Designing a minibinder against an N-acetyltransferase domain

The target was an N-acetyltransferase domain-containing protein. Its binding site spanned helices, strands and loops, with a mixture of hydrophobic, polar and charged residues.

Target sequence: MMGVNKRVFHTDRLQFRKYTMDDLPFYASLWGDEKVMRYIGNGTLKTFMQCKKSLEERVLSNYKNGLGLFVMIEKETGIRIGHAGLVKQKVDGKEEIEIGYWLLPKYWGKGYAKEAAAAFRDYGFQALQMNKLISLINPNHPASIFVARKTGLSYEKTTSFHEMDVLVYSIKRVG

Starting binder, 63 residues: VSGSFSPGVSLSDFDSEEEMEDVYEEAKEIIASLTNGRLKRELKRAYKNFKEEVEEFLEENSQ

A model of the two together, with the target as the first chain:
């Protein structure tokens, strides 16, 4: 069996599960939200067909390696509120594993981002035996530095990624 | 190009005024280390806006 773990999977307030294609409308709703997308890439919204391709090729296909994005569910309500996970990125010619998280704006300001980031940091180090994890931060959203700091990441460099400037924060596994 | 982003944080997520200031000061140090003048000016504007947001947030929540 692959090292995929369904249950990195809950924290105090959050539950995570794999996407299926039945979740496509929810996945597309994240990529269609202007506030969510302001700080992702160049801020361009994805079409529904682009979302379908992305979900199939970049999310579902990575679960066999323990990577990909997982649906984030608020335990108290059972509502899907975002997603988080570990994503392969190539930064300055090197393969890296990024901790990624996205929340619908209604759920910002509740500490969910740092809760999710910490959970996937631990999953990456403990379950997947990763040696290093990164965060890529849009410099126009300095508040994101807070989550990196709370997750134990330190500033590494500022670089160009997909023709945009990003702050690179990183953490290496101890021991 | 997915997964390289961190949307989902607002000023209400910070633990304290001190942590907000720590983030701002760290951002200033990063900007100061940059050698590209145009990039430096662009980021200074973004971080000035962040400082103003922090000030407004603290003013509104000090009541």
């Amino acid at each position: 069996m692959m090292g995929v773990n369904k249950r990195v999977f809950h924290t105090d307030r959050l539950q995570f599960r794999k996407y299926t294609m039945d979740d496509l409308p929810f996945y597309a709703s994240l990529w269609g939200d202007e506030k969510v997308m302001r700080y992702i890439g160049n801020g361009t919204l994805k079409t529904f067909m682009q979302c379908k391709k992305s979900l199939e090729e970049r999310v579902l296909s990575n679960y066999k390696n323990g990577l990909g994005l997982f649906v984030m569910i608020e335990k108290e309500t059972g509502i899907r509120i975002g997603h988080a996970g570990l994503v392969k990125q190539k930064v300055d010619g090197k393969e890296e594993i990024e901790i990624g998280y996205w929340l619908l704006p209604k759920y910002w300001g509740k500490g969910y981002a740092k809760e999710a980031a910490a959970a996937f940091r631990d999953y990456g180090f403990q379950a997947l035996q990763m040696n290093k994890l990164i965060s890529l931060i849009n410099p126009n959203h300095p508040a994101s530095i807070f989550v990196a700091r709370k997750t134990g990441l330190s500033y590494e460099k500022t670089t160009s990624f997909h023709e945009m400037d990003v702050l690179v924060y990183s953490i290496k596994r101890v021991g | 190009v997915s997964g390289s982003f961190s949307p989902g944080v607002s000023l209400s997520d910070f633990d304290s005024e001190e942590e907000m200031e720590d983030v701002y000061e760290e951002a200033k140090e990063i900007i100061a280390s940059l050698t590209n003048g145009r990039l430096k000016r662009e980021l200074k504007r973004a971080y000035k806006n962040f400082k103003e947001e922090v000030e407004e947030f603290l003013e509104e929540n000090s009541q």

Nothing was tested at the bench; all structures and binding effects came from a model. Every replacement was made in the binder, and each variant was built on and compared with the best design so far, the current lead.

The first variant had leucine in place of Phe14 and glycine in place of Phe50, and predicted affinity fell sharply. Both phenylalanines had rested on the target's Ala143, with Phe14 also against Phe146 and Phe50 against Pro142. No reliable pose emerged. Shrinking both side chains probably left this hydrophobic patch poorly covered.

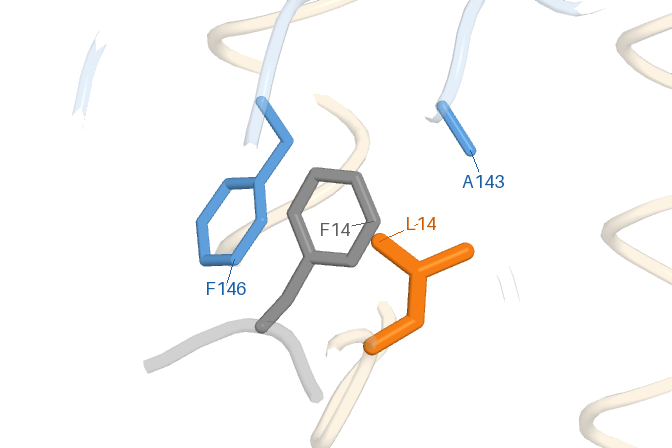
Leucine in place of Phe14 near target Ala143 and Phe146, with the old side chain gray, the new one orange and target residues blue. The close-ups each come from a single predicted structure, whose polar contacts are dashed; a bond that most other predictions lack is treated as absent in the text.

Tyrosine in place of Phe14, with glutamine in place of Glu26, was predicted to impair binding severely, and the binder could not be placed with confidence. Glu26 had formed a salt bridge with the target's Arg149 and a hydrogen bond with its Tyr169. Either removing that charge or adding a hydroxyl near the hydrophobic patch could have been responsible.

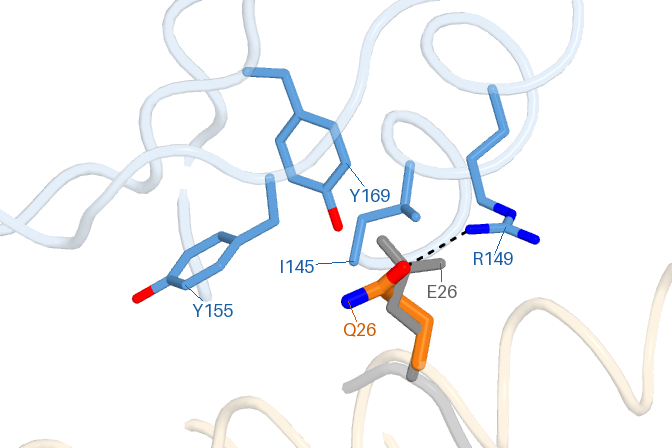
Glutamine in place of Glu26, beside target Arg149 and Tyr169.

With methionine in place of Leu34, predicted binding was essentially unchanged. Both side chains lay against the target's Thr158, suggesting that either hydrophobic shape would serve. The lead kept leucine.

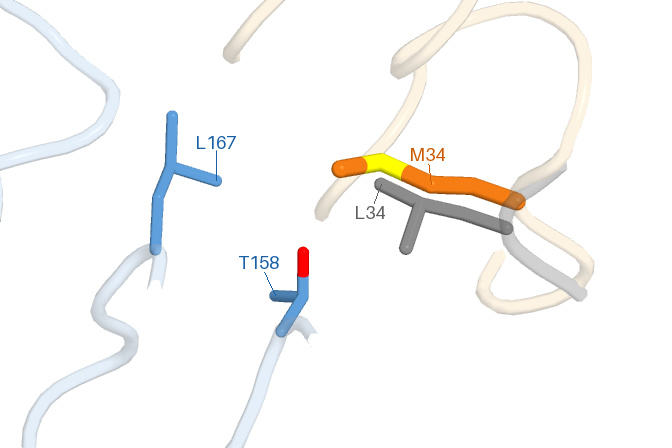
Methionine in place of Leu34, near target Thr158 and Leu167.

Phenylalanine in place of Tyr47 and leucine in place of Phe50 together reduced predicted binding. Leu50 still covered the target's Pro142 and Ala143, but Phe47 only grazed Pro142, where tyrosine had packed. Binder Ser4 and Asp13 also lost hydrogen bonds, although Ser12 gained one. Conservative replacements apparently could disturb distant contacts.

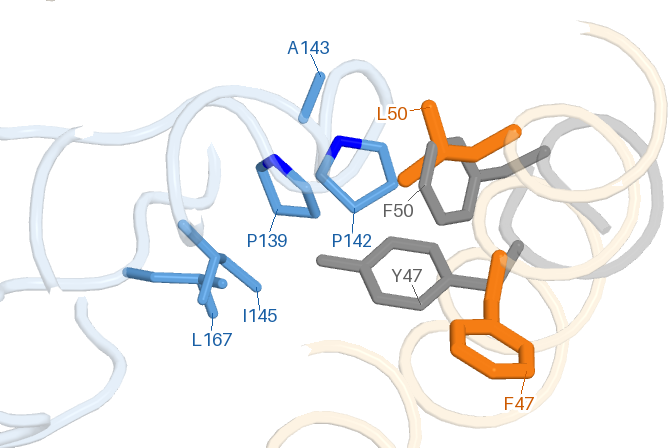
Phenylalanine in place of Tyr47 and leucine in place of Phe50, near target Pro142 and Ala143.

With asparagine in place of Ser6, the modelled interface improved, and this variant became the current lead. The contacts did not explain why: Asn6 merely brushed the target's Tyr101, against which serine had packed, and binder Val1 left the target's His162.

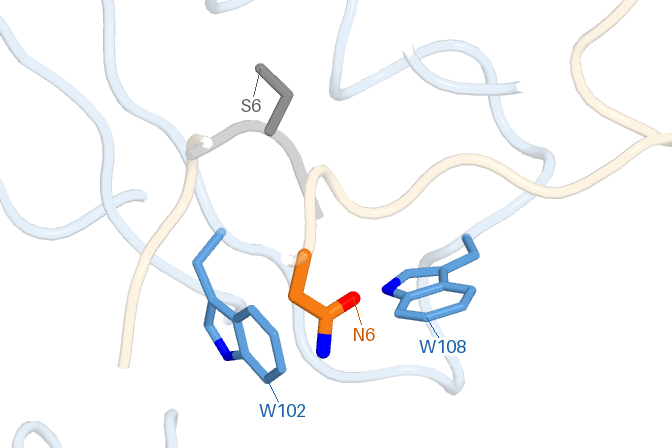
Asparagine in place of Ser6 near target Trp102 and Trp108, with the old binder laid onto the new pose.

Glutamate in place of Asp15 and methionine in place of Ile30 greatly reduced predicted binding, leaving no trustworthy pose. Asp15 had paired with the target's Lys114 and Lys150, while Ile30 had packed against its Tyr155 and Leu167. Charge and hydrophobicity were conserved, so length or shape may have mattered at either position.

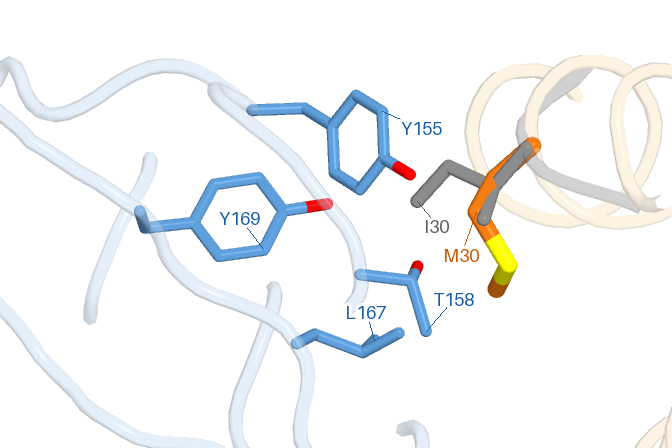
Methionine in place of Ile30, near target Tyr155, Leu167 and Tyr169.

The next variant combined asparagine in place of Pro7, alanine in place of Leu39 and glutamine in place of Glu42. Predicted affinity rose, and all three were carried forward. In the preceding lead, Pro7 had hardly reached the target's Tyr101. Asn7 hydrogen-bonded to the backbone of target Lys35 and Val36, packed against Ile40 and Trp108, and made backbone-to-backbone bonds with Tyr101 and Leu103. Unlike proline, asparagine can donate hydrogen bonds from both backbone and side chain. Binder Phe5 and Asn6 gained hydrogen bonds too.

In the binder's second helix, Glu42 had sat near the target's Asp165, a like charge, whereas neutral Gln42 hydrogen-bonded to target Asn140. Ala39 kept touching Asp165 but gave up target Thr158. Better loop bonding and less repulsion were both plausible causes, though neither was isolated.

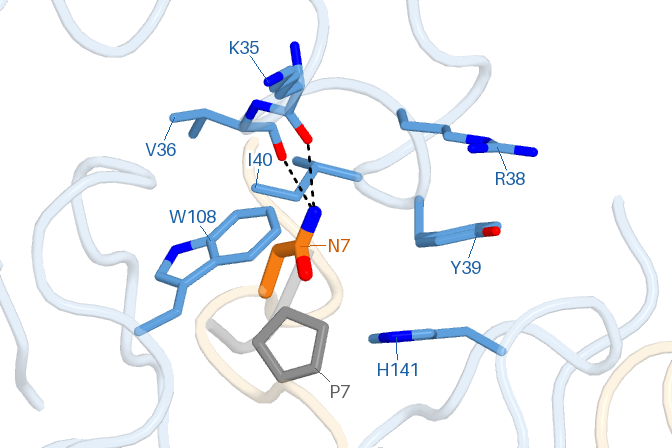
Asparagine in place of Pro7, near target Lys35, Val36, Ile40 and Trp108.

Tryptophan in place of Ser33 was predicted to destabilize the complex. Serine had skimmed the target's Tyr155, but the large ring found no lasting partner, and binder Phe5 and Asn7 lost backbone hydrogen bonds. The bulk may have shifted the binder without adding packing.

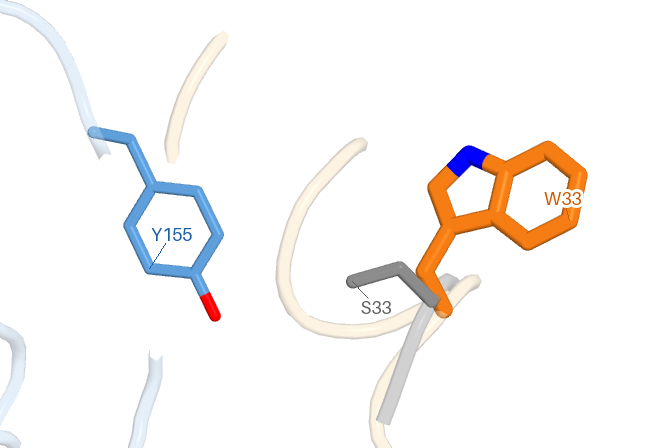
Tryptophan in place of Ser33, near target Tyr155.

Methionine in place of Phe5 left predicted binding about level, and the lead stood. Phe5 had packed against the target's Tyr39, Ile40, Gly41, Leu136, Met164 and Val166, with backbone bonds to Glu98 and Trp102. Methionine retained only Leu136 and Met164, so a longer contact list did not necessarily mean a better prediction.

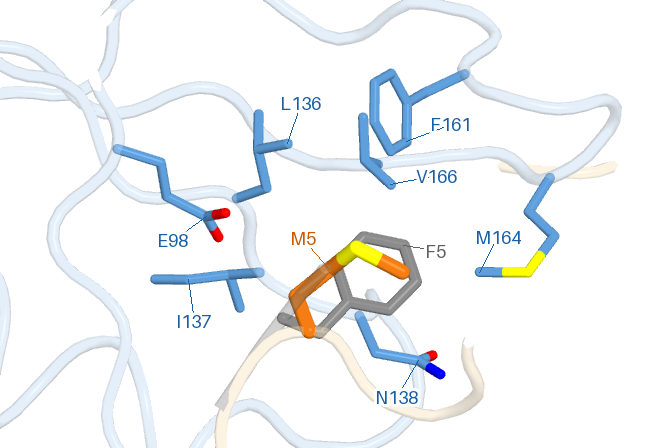
Methionine in place of Phe5, near target Leu136, Met164 and Val166.

With leucine in place of Glu19 and glutamine in place of Glu26, the modelled interface deteriorated badly. Leu19 still lay on the target's Phe146 but could not form glutamate's salt bridge with Lys150. Gln26 traded the salt bridge to target Arg149 for a hydrogen bond and lost the bond to Tyr169. Since packing largely survived, the missing charges were the likely cause.

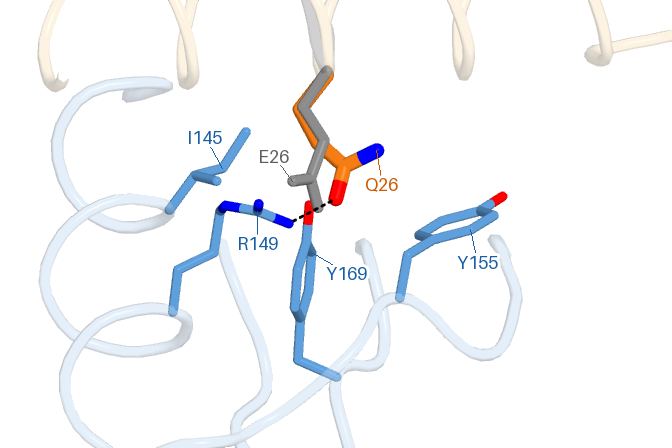
Glutamine in place of Glu26, near target Ile145, Arg149 and Tyr169.

Glutamate in place of Asn6, tryptophan in place of Asp15 and glutamine in place of Leu43 made predicted affinity fall steeply. In the lead, these positions had respectively bonded to the backbone of target Ile99 and Tyr101, paired with Lys114 and packed on Pro139. Without a dependable pose, their effects could not be separated.

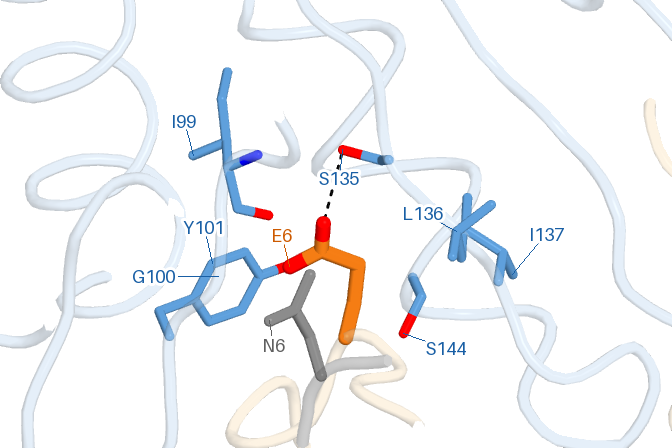
Glutamate in place of Asn6, near target Ile99, Gly100 and Tyr101.

Another variant carried asparagine in place of Phe5, asparagine in place of Gln42 and valine in place of Phe50. Predicted binding was greatly reduced. Asn5 lost phenylalanine's broad packing, Asn42 switched its hydrogen bond from the target's Asn140 to Asp165, and Val50 kept target Pro142 but not Ala143. Lost hydrophobic coverage was a reasonable explanation.

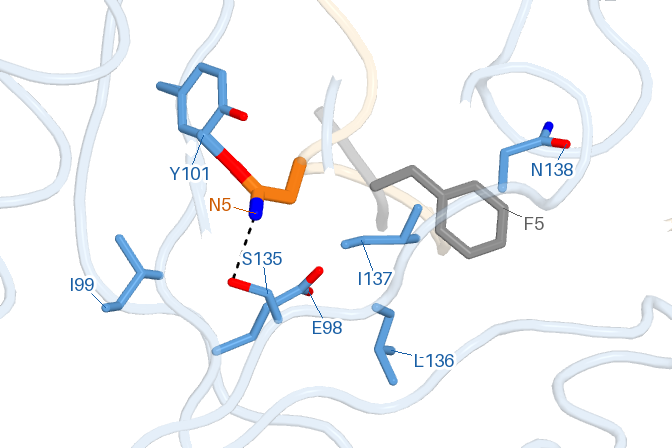
Asparagine in place of Phe5, near target Glu98, Tyr101 and Leu136.

Proline in place of Ser33, with valine in place of Leu43, was predicted to destabilize the complex substantially. Pro33 made no stable contact, Val43 scarcely reached the target's Pro139, and binder Asn36, Ala39 and Gln42 lost contacts with target Asp165 or Asn140. Proline interrupts helical hydrogen bonding and valine is shorter than leucine, so either might have unsettled this region.

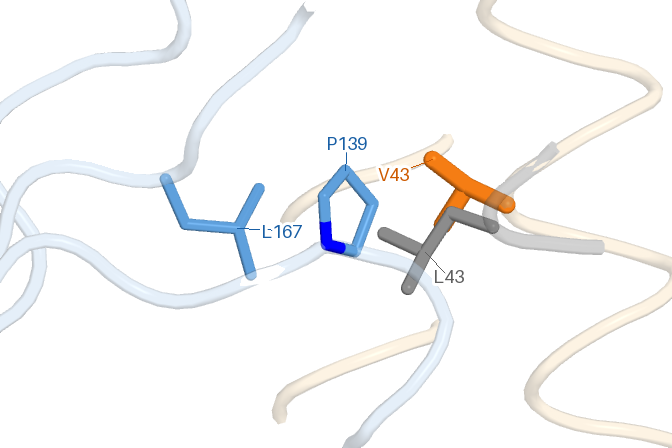
Valine in place of Leu43, near target Pro139 and Leu167.

Alanine in place of Asn7, glycine in place of Asp15 and phenylalanine in place of Val23 lowered predicted affinity drastically, and the pose became uncertain. The replacements removed the amide that bonded to the target's backbone and the charge facing its Lys114. They also added bulk where valine had fitted against target Pro142, Ile145 and Phe146. Any of these could have contributed.

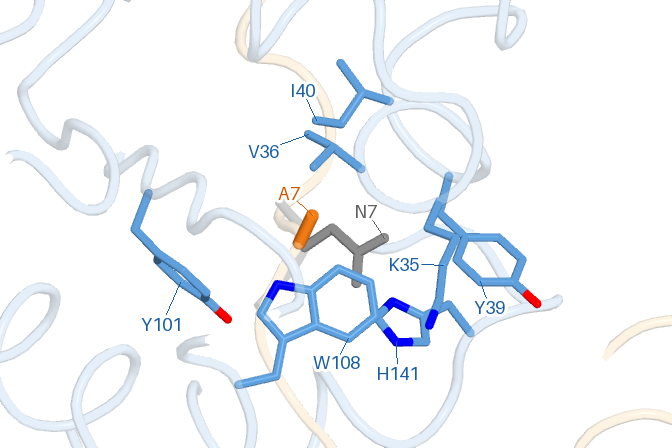
Alanine in place of Asn7, near target Lys35, Val36 and Trp108.

Asparagine in place of Ser12 made no appreciable difference to predicted binding and was not retained. Both small polar residues lay against the target's Gly109. Binder Gln42 lost its hydrogen bond to target Asn140, suggesting that this bond was dispensable.

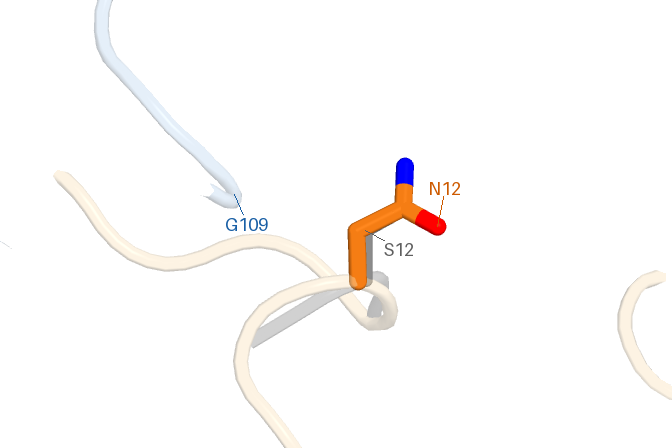
Asparagine in place of Ser12, beside target Gly109.

Leucine in place of Phe14, proline in place of Leu34 and valine in place of Leu43 were together predicted to impair binding heavily. The original residues had covered the target's Ala143 and Phe146, Thr158, and Pro139, respectively. No credible pose remained, as in the earlier variants altering Phe14, although that residue was never changed alone.

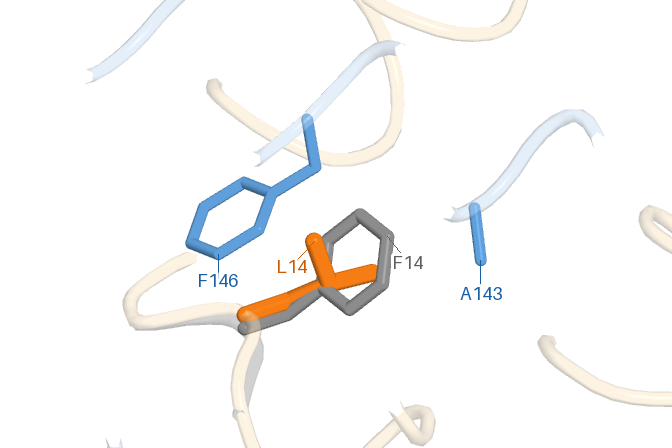
Leucine in place of Phe14, near target Ala143 and Phe146.

With glutamine in place of Val1 and leucine in place of Tyr24, predicted binding was improved, and the pair entered the current lead. Gln1 lightly touched the target's Arg58 and Gln89, where valine had had no steady partner. Neither residue at position 24 made lasting target contact, and some contacts elsewhere disappeared, so the gain had no clear structural explanation.

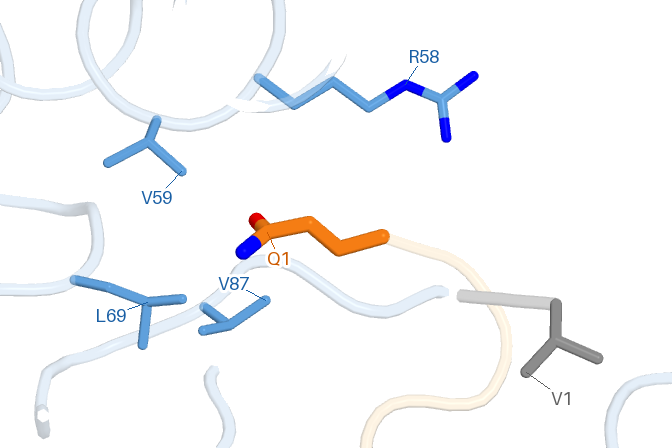
Glutamine in place of Val1 near target Arg58, with the old binder laid onto the new pose.

Tyrosine in place of Asn6, phenylalanine in place of Asn7 and glutamine in place of Ala46 caused the modelled interface to deteriorate markedly. The rings packed against target residues including Tyr101 and Trp108, but hydrogen bonds to the backbone of Lys35, Val36, Ile99 and Tyr101 vanished. Gln46 exchanged target Pro142 for Pro139. Aromatic packing seemed a poor substitute for the asparagines' bonds.

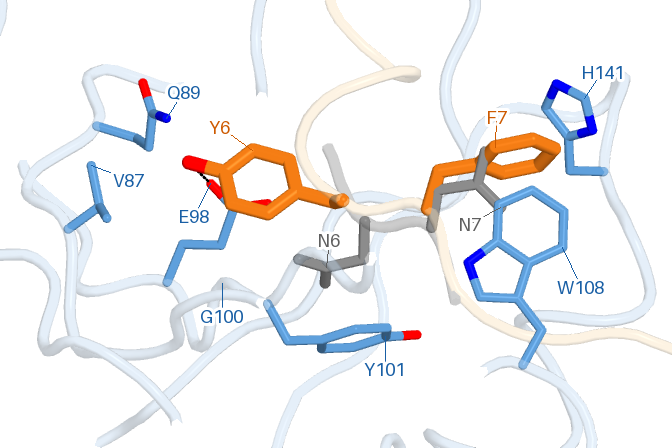
Tyrosine in place of Asn6 and phenylalanine in place of Asn7, near target Tyr101, Trp108 and His141.

Predicted affinity fell a long way with glutamate in place of Gly8 and valine in place of Glu26. Glu8 packed against and hydrogen-bonded to the target's Trp108, which glycine had only grazed, but binder Asn7 lost that packing and its backbone bond to target Tyr101. Val26 touched target Arg149 but lost the salt bridge and the contact with Tyr169. Loop crowding, lost charge or both may have outweighed the new bond.

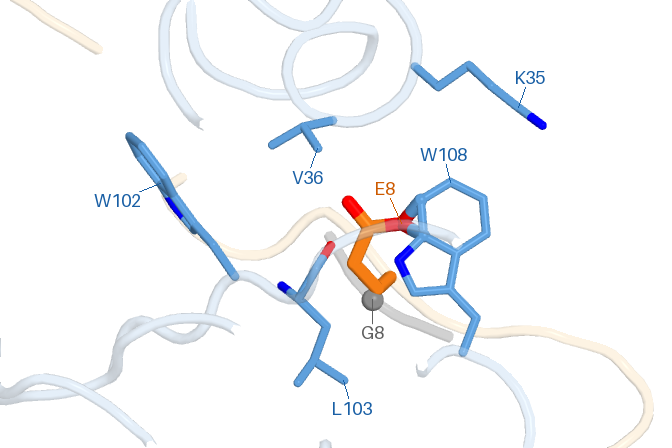
Glutamate in place of Gly8, near target Leu103 and Trp108.

The best design overall carried Gln1, Asn6, Asn7, Leu24, Ala39 and Gln42. Its predicted binding was greatly improved over the start, and its interface was modelled with confidence.

Final sequence: QSGSFNNGVSLSDFDSEEEMEDVLEEAKEIIASLTNGRAKRQLKRAYKNFKEEVEEFLEENSQ

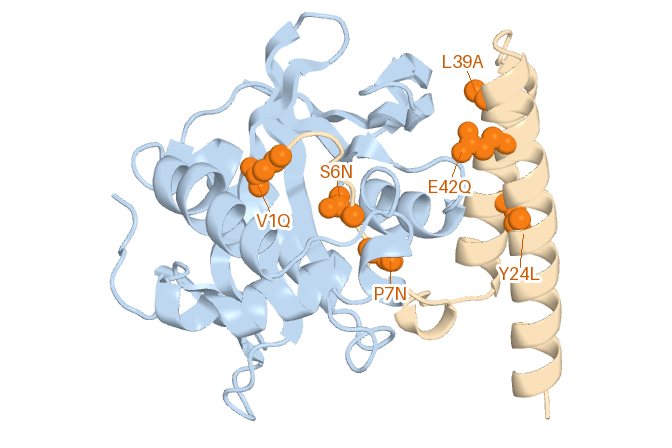
The final complex, with the target pale blue, the binder pale orange and side chains differing from the start as orange spheres.

The predictions favored a binder loop with a sizeable hydrophobic residue at position 5, against target Leu136 and Met164, followed by asparagines at 6 and 7 bonding to the target's backbone. They favored acidic binder residues at 15, 19 and 26, facing target Lys114, Lys150 and Arg149, and a neutral amide at 42 near target Asp165. Binder Phe14, Val23, Leu43 and Phe50 covered the target's hydrophobic surface from Pro139 to Phe146, with binder Ile30 packing on target Tyr155 and Leu167.

The changes to avoid, by these predictions, were neutralizing the acids at 15, 19 and 26, shrinking the hydrophobic anchors, putting aromatic rings at 6 and 7, and placing tryptophan or proline at 33. Most of these preferences came from combined replacements, so they applied more firmly to groups of positions than to any single residue.